Minibinder variants against the RNA polymerase subunit RPABC3

The target was RPABC3 from Taphrinomycotina, a subunit shared by DNA-directed RNA polymerases I, II and III, with this sequence: MSESVLLDEIFTVTSVDKQKYQRVSRITAVSGQNDMNLTLDINSQIYPLEKDATFSLQITSNLNSPDLKEAADYIMYGKVYRVEEAKDEKVSVYVSFGGLLMAIEGSHRKLYRLSLDHVYLLLRR

The starting design was a minibinder of 64 residues: EIEITAEEALELAKENDFFSLIEIGKGNYYVQIPLESGESKIAKLKDEEEIEAIKELLEEVLKQ

A model of the two together, with the target as the first chain:
Amino acid sequence: MSESVLLDEIFTVTSVDKQKYQRVSRITAVSGQNDMNLTLDINSQIYPLEKDATFSLQITSNLNSPDLKEAADYIMYGKVYRVEEAKDEKVSVYVSFGGLLMAIEGSHRKLYRLSLDHVYLLLRR
Amino acid sequence: EIEITAEEALELAKENDFFSLIEIGKGNYYVQIPLESGESKIAKLKDEEEIEAIKELLEEVLKQ
Repeated sequence: MSESVLLDEIFTVTSVDKQKYQRVSRITAVSGQNDMNLTLDINSQIYPLEKDATFSLQITSNLNSPDLKEAADYIMYGKVYRVEEAKDEKVSVYVSFGGLLMAIEGSHRKLYRLSLDHVYLLLRR
Repeated sequence: EIEITAEEALELAKENDFFSLIEIGKGNYYVQIPLESGESKIAKLKDEEEIEAIKELLEEVLKQ
């Protein structure tokens, strides 16, 4: 994993819930071994995801690599605004993209690179 | 659902704390502004000056 890539996981959508705002959907998803749980707001007009769809999610510190930008279908800029660590090596990370939010829960081994800083979210199907 | 101009989107972003900068494909930037009415406005940004202006506004929102 390159130094700019902070998280790289494949998720399967478990639910899609339309939000108060038009063209915003809140999805829930789980990682391959069901060891990470994701809640993510997306612009569902631009990037529709349906239940059972699989997608790749990356969090990066920058977009300096052209390979990252060309591989991604959907990119948002945001900031990690809260990191919660529990004694059982469980971590919850919360990101804001302005109006759209993300929460991800998983092991410290998977999430330890995420800290209170600006990030890019990159989605690929 | 109405696509608006980048100038209109910049004005709306200045008035609201709810907007997101989205890039799809190489160099295609959009700003989405969800409104309290439930409407969501979207604008395509056509040059780097518009993109940087939106990024600066977003940085202020993200400091919260």

In the starting model, the binder's first strand ran alongside target Ile75 and reached the target loop from Phe97 to Leu100. Its second and third strands faced target Tyr21, Gln22, Asn43 and Ile46, while its second helix lay over target Tyr77, Gly78 and Lys79. All structures and outcomes here were computed, and none was confirmed by experiment.

Each variant was made by changing the binder in the current lead, the best design up to that point, and was compared with it. The starting design was the first lead.

Variant 1 changed Glu39 to Arg and Leu58 to Phe. Glu39, in the third strand, had only brushed target Gln22, while Leu58, in the second helix, rested against target Tyr77. Predicted binding was greatly reduced. The binder could not be placed with confidence, so no new contacts could be read. A rigid ring may have crowded the helix against the target, but the charge reversal could also have been responsible.

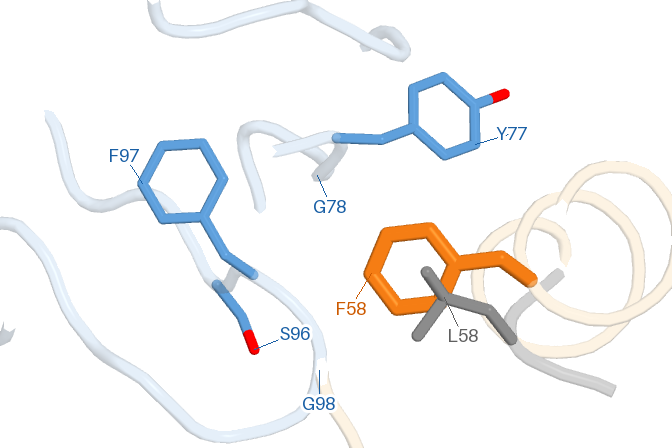
Leu58 to Phe near target Tyr77, Gly78 and Ser96, with the old side chain in gray, the new one in orange and target residues in blue. Here and below, any dashes link polar atoms that lie close in one sampled model; the text follows the consensus of the predictions, so the two can differ.

Variant 2 combined Ile22 to Phe with Gly38 to His. From the first strand, Ile22 had touched target Asn43, Tyr74 and Met76, and in the third strand Gly38 shared a backbone hydrogen bond with target Gln22. The pair was predicted to destabilize the complex severely, and no reliable pose emerged. Phenylalanine may have been too bulky for its niche, or the backbone at position 38 may have needed the flexibility of glycine.

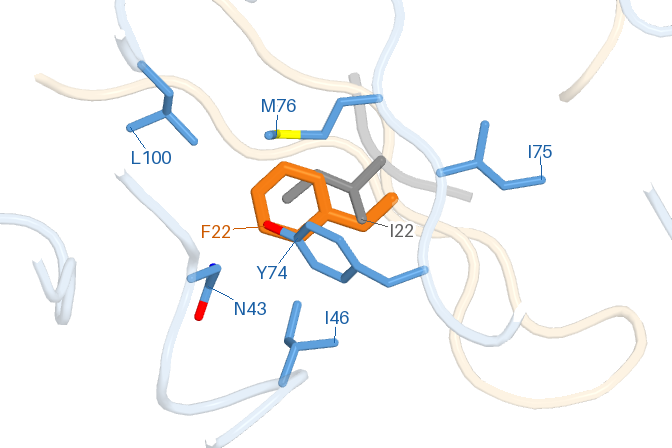
Ile22 to Phe, with target Asn43, Ile46, Tyr74 and Met76.

In variant 3, the changes were Phe19 to Asp and Glu59 to Leu. The backbone of Phe19, in the first strand, had bonded to that of target Gly99. Glu59, in the second helix, lay on target Tyr77 and hydrogen-bonded to it and to His118. Predicted affinity was far lower, and the binding geometry was uncertain. Aspartate suits strands poorly and leucine has no side-chain hydrogen bonds to offer, so either could have contributed.

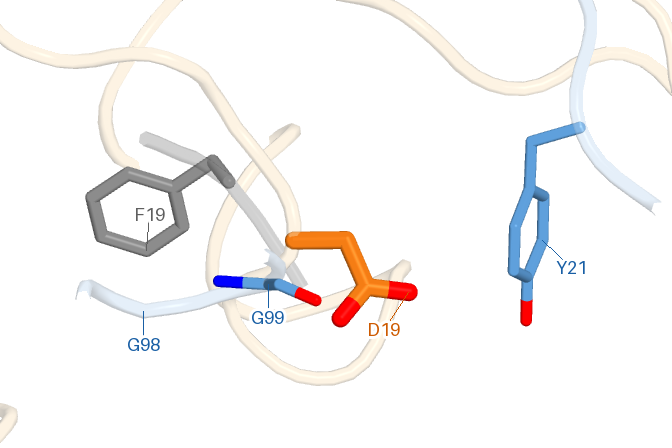
Phe19 to Asp, with the variant laid onto the earlier design's pose beside target Tyr21, Gly98 and Gly99.

Variant 4 changed Glu1 to Met and Gln32 to Leu. Glu1 had made glancing contact with target Arg23 and Gln45, and Gln32, in the second strand, touched and hydrogen-bonded to target Asn43. This variant was expected to be a weaker binder. Its pose was not dependable, although losing an amide partner for target Asn43 was a plausible cost.

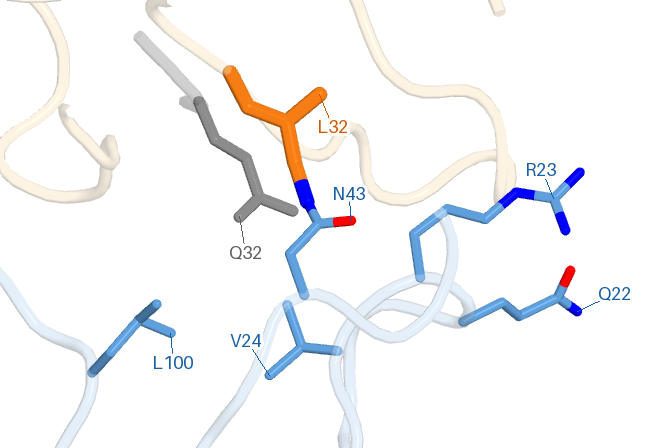
Gln32 to Leu, with target Gln22, Arg23, Val24 and Asn43.

Variant 5 paired Glu1 to Asp with Glu36 to Phe. Both sat in loops, Glu1 at the fringe of target Arg23 and Gln45, and Glu36 with no lasting target contact. The modelled interface deteriorated, and the binder had no trustworthy placement. The sparse contacts of the old residues did not explain the loss.

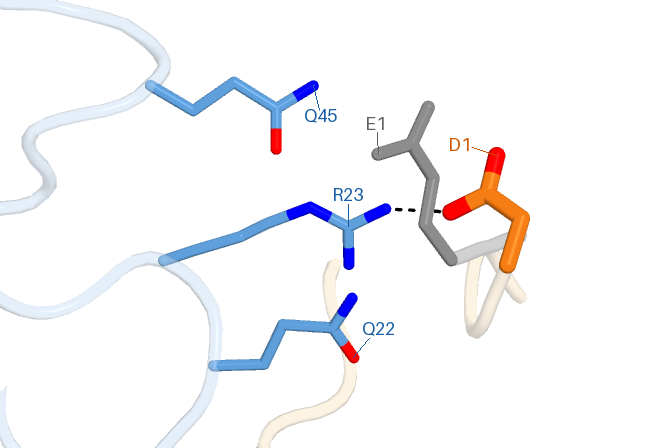
Glu1 to Asp, near target Gln22, Arg23 and Gln45.

Variant 6 changed Ile22 to Phe and Glu59 to Met. Ile22 had nestled among target Asn43, Tyr74 and Met76, and Glu59 had hydrogen-bonded to target Tyr77 and His118. Predicted binding was sharply reduced, again without a reliable pose. Both variants carrying Phe22 had fared badly, which suggested limited room there, though neither tested it alone.

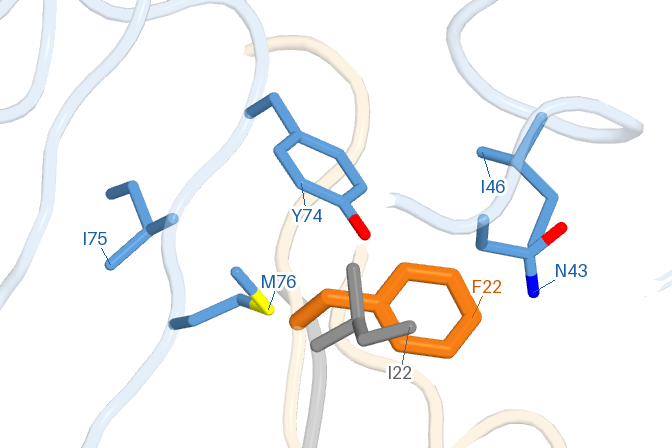
Ile22 to Phe, among target Asn43, Tyr74, Ile75 and Met76.

Variant 7 swapped two charges on the second helix, Glu59 to Lys and Lys63 to Glu. Glu59 had bonded to target Tyr77 and His118, while Lys63 only grazed target Lys79. The swap was predicted to stabilize the complex, and this variant became the current lead. Lys59 still lay against target Tyr77, and Glu63 formed a salt bridge with target Lys79 and a hydrogen bond to His118. Binder Phe19 lost its backbone bond to target Gly99. Replacing a like charge beside target Lys79 with an opposite one probably helped, although the two changes were not separated here.

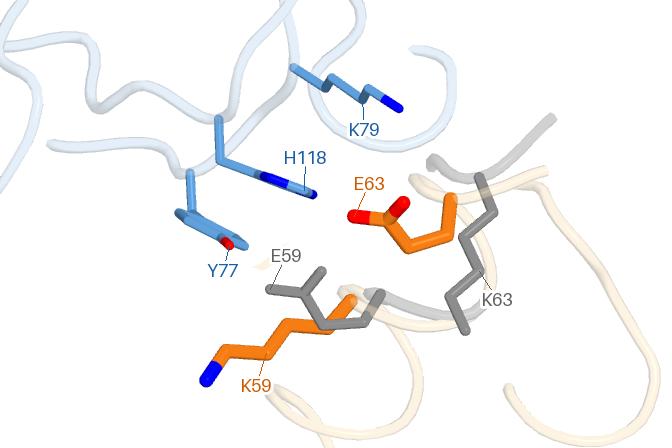
Glu59 to Lys and Lys63 to Glu, with target Tyr77, Lys79 and His118.

Variant 8 introduced Glu1 to Met and Phe18 to Lys. Glu1 had skimmed target Arg23 and Gln45, and Phe18, in the first strand, leaned on target Tyr21 and Gly99. Predicted affinity was higher, and both changes were carried forward. Met1 settled against target Arg23 and Asn43, whereas Lys18 scarcely reached target Gly98. Nearby contacts shifted, with binder Ile24 gaining target Tyr47 and binder Ile22 and Gln32 no longer packing against target Asn43. The flexible, nonpolar methionine may have added useful packing, but it had also been present in variant 4 and could not take the credit alone.

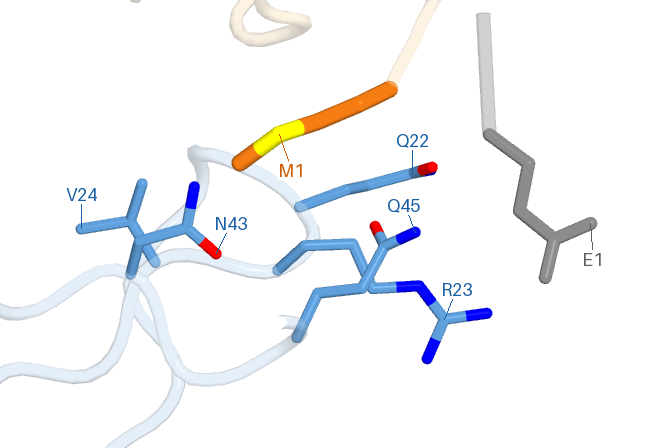
Glu1 to Met, with target Arg23, Asn43 and Gln45.

Variant 9 made a single change in the second strand, Pro34 to Phe. In the current lead, the proline had only faint contact with target Gly99. The modelled interface improved, making this the new lead. Phe34 packed among target Tyr21, Val24, Gly99 and Leu100. Elsewhere, binder Glu3 gained a salt bridge to target Arg23, binder Phe19 gained a backbone bond to target Gly98, and binder Met1 moved onto target Ile46. The ring probably filled a largely nonpolar hollow between two target loops, and removing proline may also have favored a regular strand.

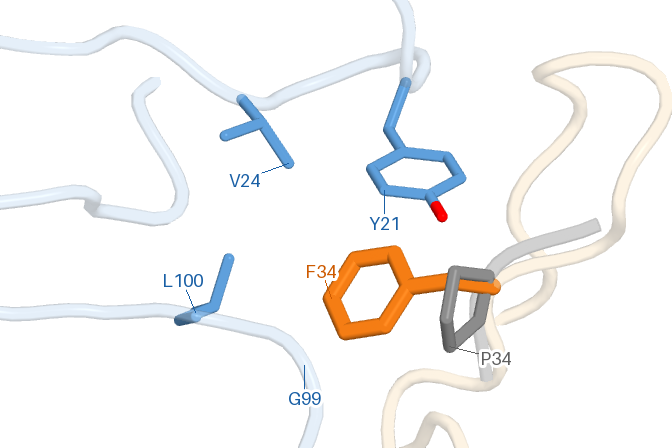
Pro34 to Phe, with target Tyr21, Val24, Gly99 and Leu100.

Variant 10 changed Phe19 to Leu and Phe34 to His. Phe19 had shared a backbone bond with target Gly98, and Phe34 had touched target Tyr21, Val24, Gly99 and Leu100. The result was expected to be a much weaker binder. Leu19 bonded to the backbone of target Gly99 instead, and His34 kept target Tyr21 and Gly99 but lost Val24 and Leu100. A smaller, more polar ring probably suited those aliphatic residues less well, though Leu19 may have shared the blame.

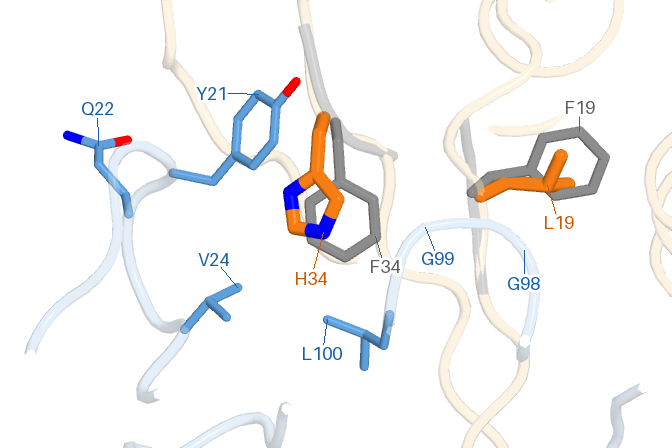
Phe34 to His and Phe19 to Leu, with target Tyr21, Val24, Gly98, Gly99 and Leu100.

Variant 11 changed Ile2 to Glu, at a loop position with no consistent target contact. Predicted binding was essentially unchanged, and the lead kept Ile2. Glu2 did form a salt bridge with target Arg23, while binder Ile42 lost contact with that arginine. An ion pair near a chain end may gain little over leaving both charges in water.

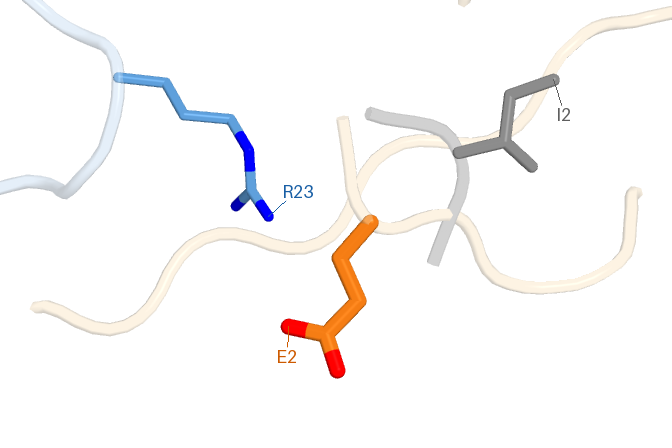
Ile2 to Glu beside target Arg23, with the old binder laid onto the new pose.

Variant 12 changed Phe19 to His, where the old residue had met target Gly98 through a backbone hydrogen bond. Predicted affinity was lower. His19 kept that bond, and binder Ser20 even gained bonds to the backbone of target Gly99 and Leu100, so the contacts did not account for the result. Phenylalanine may support the binder's own fold, which would also fit the variants containing Asp19 or Leu19.

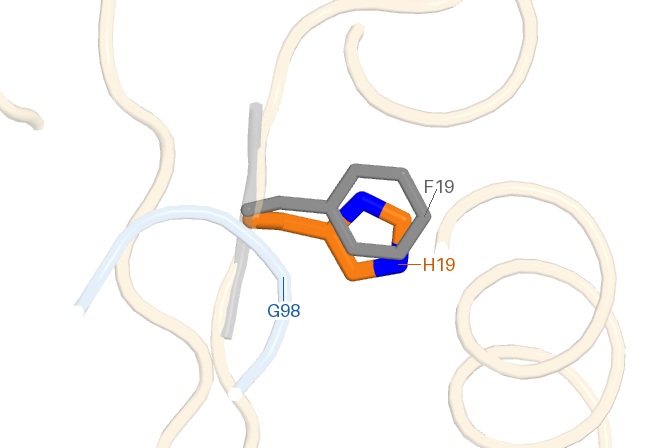
Phe19 to His, next to target Gly98.

In variant 13, the change was Ser40 to Gln. This third-strand serine had hydrogen-bonded to target Gln22 and Arg23 through both its backbone and its side chain. The modelled interface was about as good as before, and the change was not kept. Gln40 lay against target Gln22 without those bonds, and binder Glu3 lost its salt bridge. New bonds from binder Ser20 to the backbone of target Gly99 and Leu100 may have compensated.

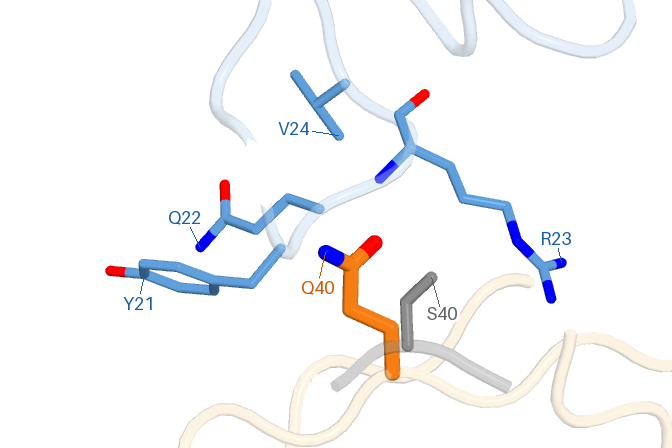
Ser40 to Gln, with target Tyr21, Gln22, Arg23 and Val24.

Variant 14 combined Asp17 to Gly with Lys59 to Glu. Asp17, in a loop, had just reached target Gly98, and Lys59 had rested on target Tyr77. Predicted affinity stayed about level, so the lead stood. Gly17 remained marginal to the interface, while Glu59 touched target Tyr77 and hydrogen-bonded to it. The apparent tolerance for either charge at position 59 suggested that Glu63 had mattered more in variant 7.

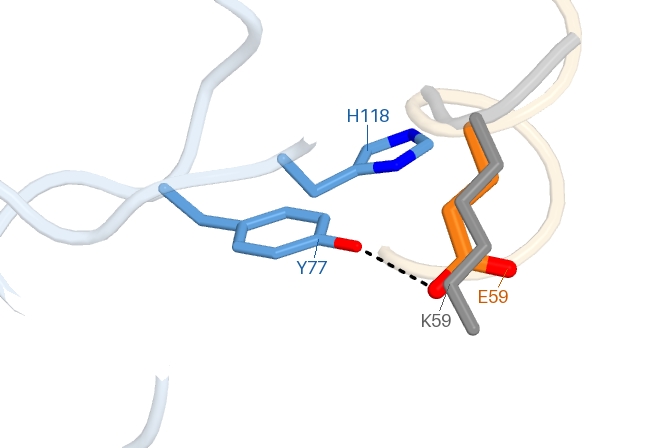
Lys59 to Glu, with target Tyr77 and His118.

Variant 15 changed Glu23 to Trp and Leu62 to Tyr. In the first strand, Glu23 had formed a salt bridge with target Lys69 and a backbone bond with Ile75. In the second helix, Leu62 had covered target Tyr77, Gly78, Lys79 and Ser96. Together the changes were predicted to destabilize the complex greatly. Trp23 kept the backbone bond and touched target Leu63, Ile75 and Tyr120, but the salt bridge was gone. Tyr62 added bonds to the target backbone and reached target His118, which lost its bond from binder Glu63. The backbone bond from binder Gly25 to target Asp73 also disappeared. The added bulk probably could not repay the lost charge pair and shortened strand pairing.

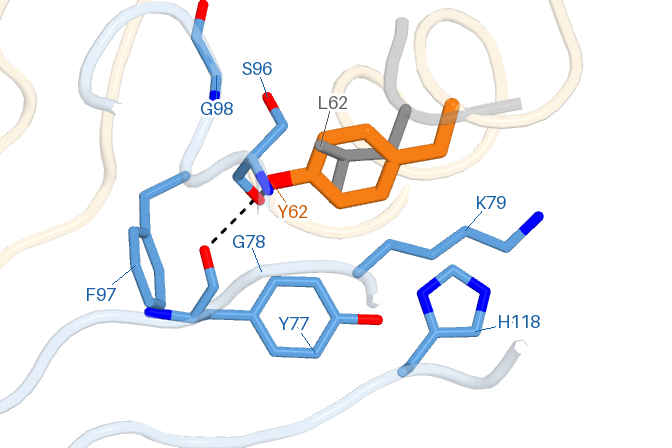
Leu62 to Tyr, with target Tyr77, Lys79, Ser96, Gly98 and His118.

Variant 16 carried Lys18 to Ser and Ile24 to Trp, both in the first strand. Lys18 had lightly touched target Tyr21, Gly98 and Gly99, and Ile24 had sat against target Ile46 and Tyr74. There was little difference in predicted binding, and neither change was retained. Ser18 stayed peripheral, and Trp24 kept target Ile46 but not Tyr74. Position 24 may be open enough to accept a large ring without benefiting from it.

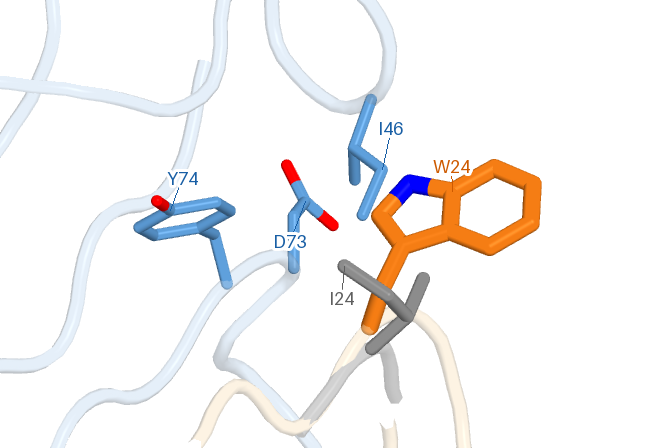
Ile24 to Trp, with target Ile46, Asp73 and Tyr74.

Variant 17 changed only Leu62 to Phe, at the helix position over target Tyr77, Gly78, Lys79 and Ser96. It was expected to bind about as well as the current lead, which stayed in place. Phe62 kept those contacts and added target Phe97 and His118, but binder Glu63 lost its bond to that histidine, perhaps cancelling the gain. Since a ring was tolerated here, the loss in variant 15 more likely came from Trp23 or the tyrosine hydroxyl.

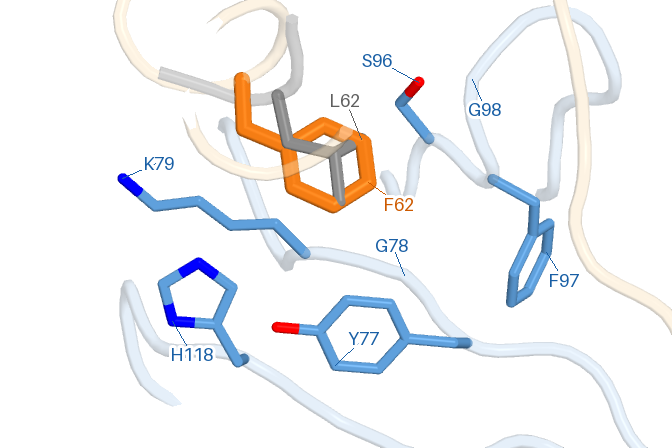
Leu62 to Phe, with target Tyr77, Lys79, Ser96, Phe97 and His118.

Variant 18 changed Ser20 to Met and Phe34 to Gln. Ser20, in the first strand, had bonded to the backbone of target Phe97 and touched Leu100, while Phe34 lay among target Tyr21, Val24, Gly99 and Leu100. The modelled interface deteriorated badly. Met20 retained target Leu100 without the hydrogen bond, and Gln34 packed only against target Tyr21. Losing the serine hydroxyl, the aromatic ring or both probably loosened the hold on this region.

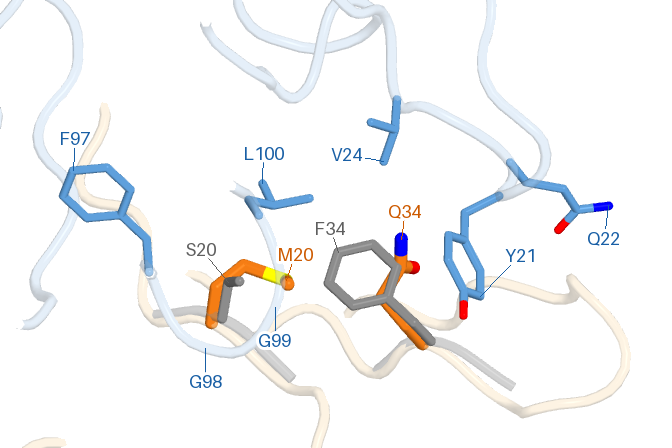
Phe34 to Gln and Ser20 to Met, with target Tyr21, Val24, Phe97 and Leu100.

Variant 19 changed Glu63 to Trp. The glutamate had paired with target Lys79 and hydrogen-bonded to target His118. Predicted binding was reduced. Trp63 made only slight contact with either residue, and binder Lys55 no longer rested on target Tyr77. This single change supported the inference that charge and hydrogen bonding counted for more than size at position 63.

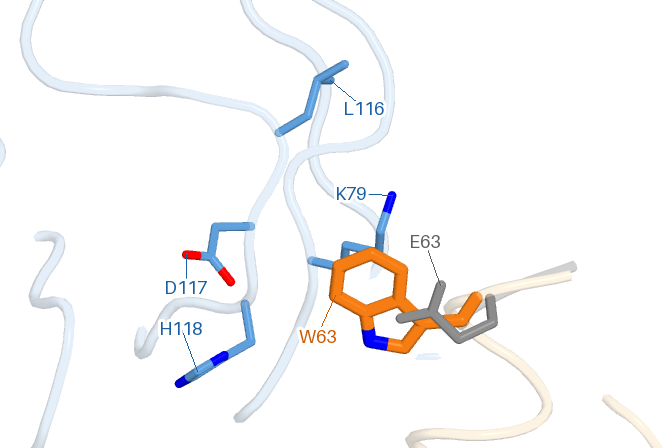
Glu63 to Trp, with target Lys79, Leu116, Asp117 and His118.

The best design overall was variant 9, which carried Glu1 to Met, Phe18 to Lys, Pro34 to Phe, Glu59 to Lys and Lys63 to Glu. Its interface was confidently modelled, and it was expected to be a far stronger binder than the starting design.

Its sequence was: MIEITAEEALELAKENDKFSLIEIGKGNYYVQIFLESGESKIAKLKDEEEIEAIKELLKEVLEQ

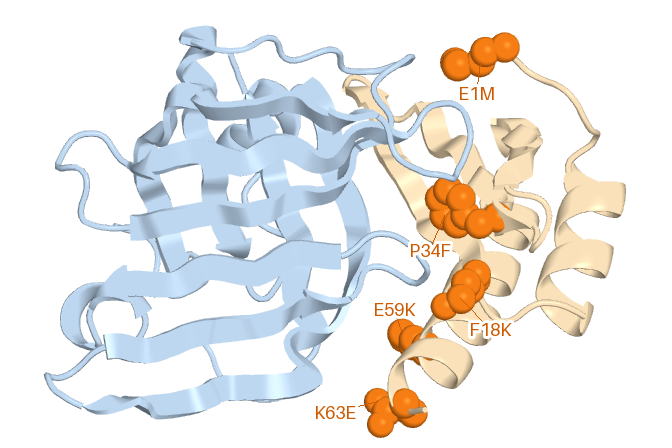
The whole final complex, with the target in pale blue, the binder in pale orange and the side chains that differ from the start as orange spheres.

The predictions favored a binder whose first strand pairs with the backbone of target Asp73, Ile75 and Gly98. Along that strand, the preferred design had phenylalanine at 19, a small hydrogen-bond donor at 20, a branched aliphatic residue at 22 against target Tyr74 and Met76, and an acid at 23 facing target Lys69. In the second strand, it had an amide at 32 for target Asn43 and a nonpolar aromatic ring at 34 for target Tyr21, Val24 and Leu100. On the second helix, it had leucines at 58 and 62 over target Tyr77, with phenylalanine tolerated at 62, and an acid at 63 for target Lys79 and His118. Single changes supported binder Phe19, Phe34 and Glu63 most directly, while the other preferences rested mainly on contacts and paired changes.

The predictions argued against polar residues at binder position 34, replacing Phe19 and removing the acid at 63, and less certainly against large rings at 22, 23 and 58. Binder positions 2, 17, 18, 24, 40 and 59 had more latitude. Extra contacts alone did not reliably raise predicted affinity, and the favored side chains were those that matched the local charge and polarity of the target while leaving the strand pairing intact.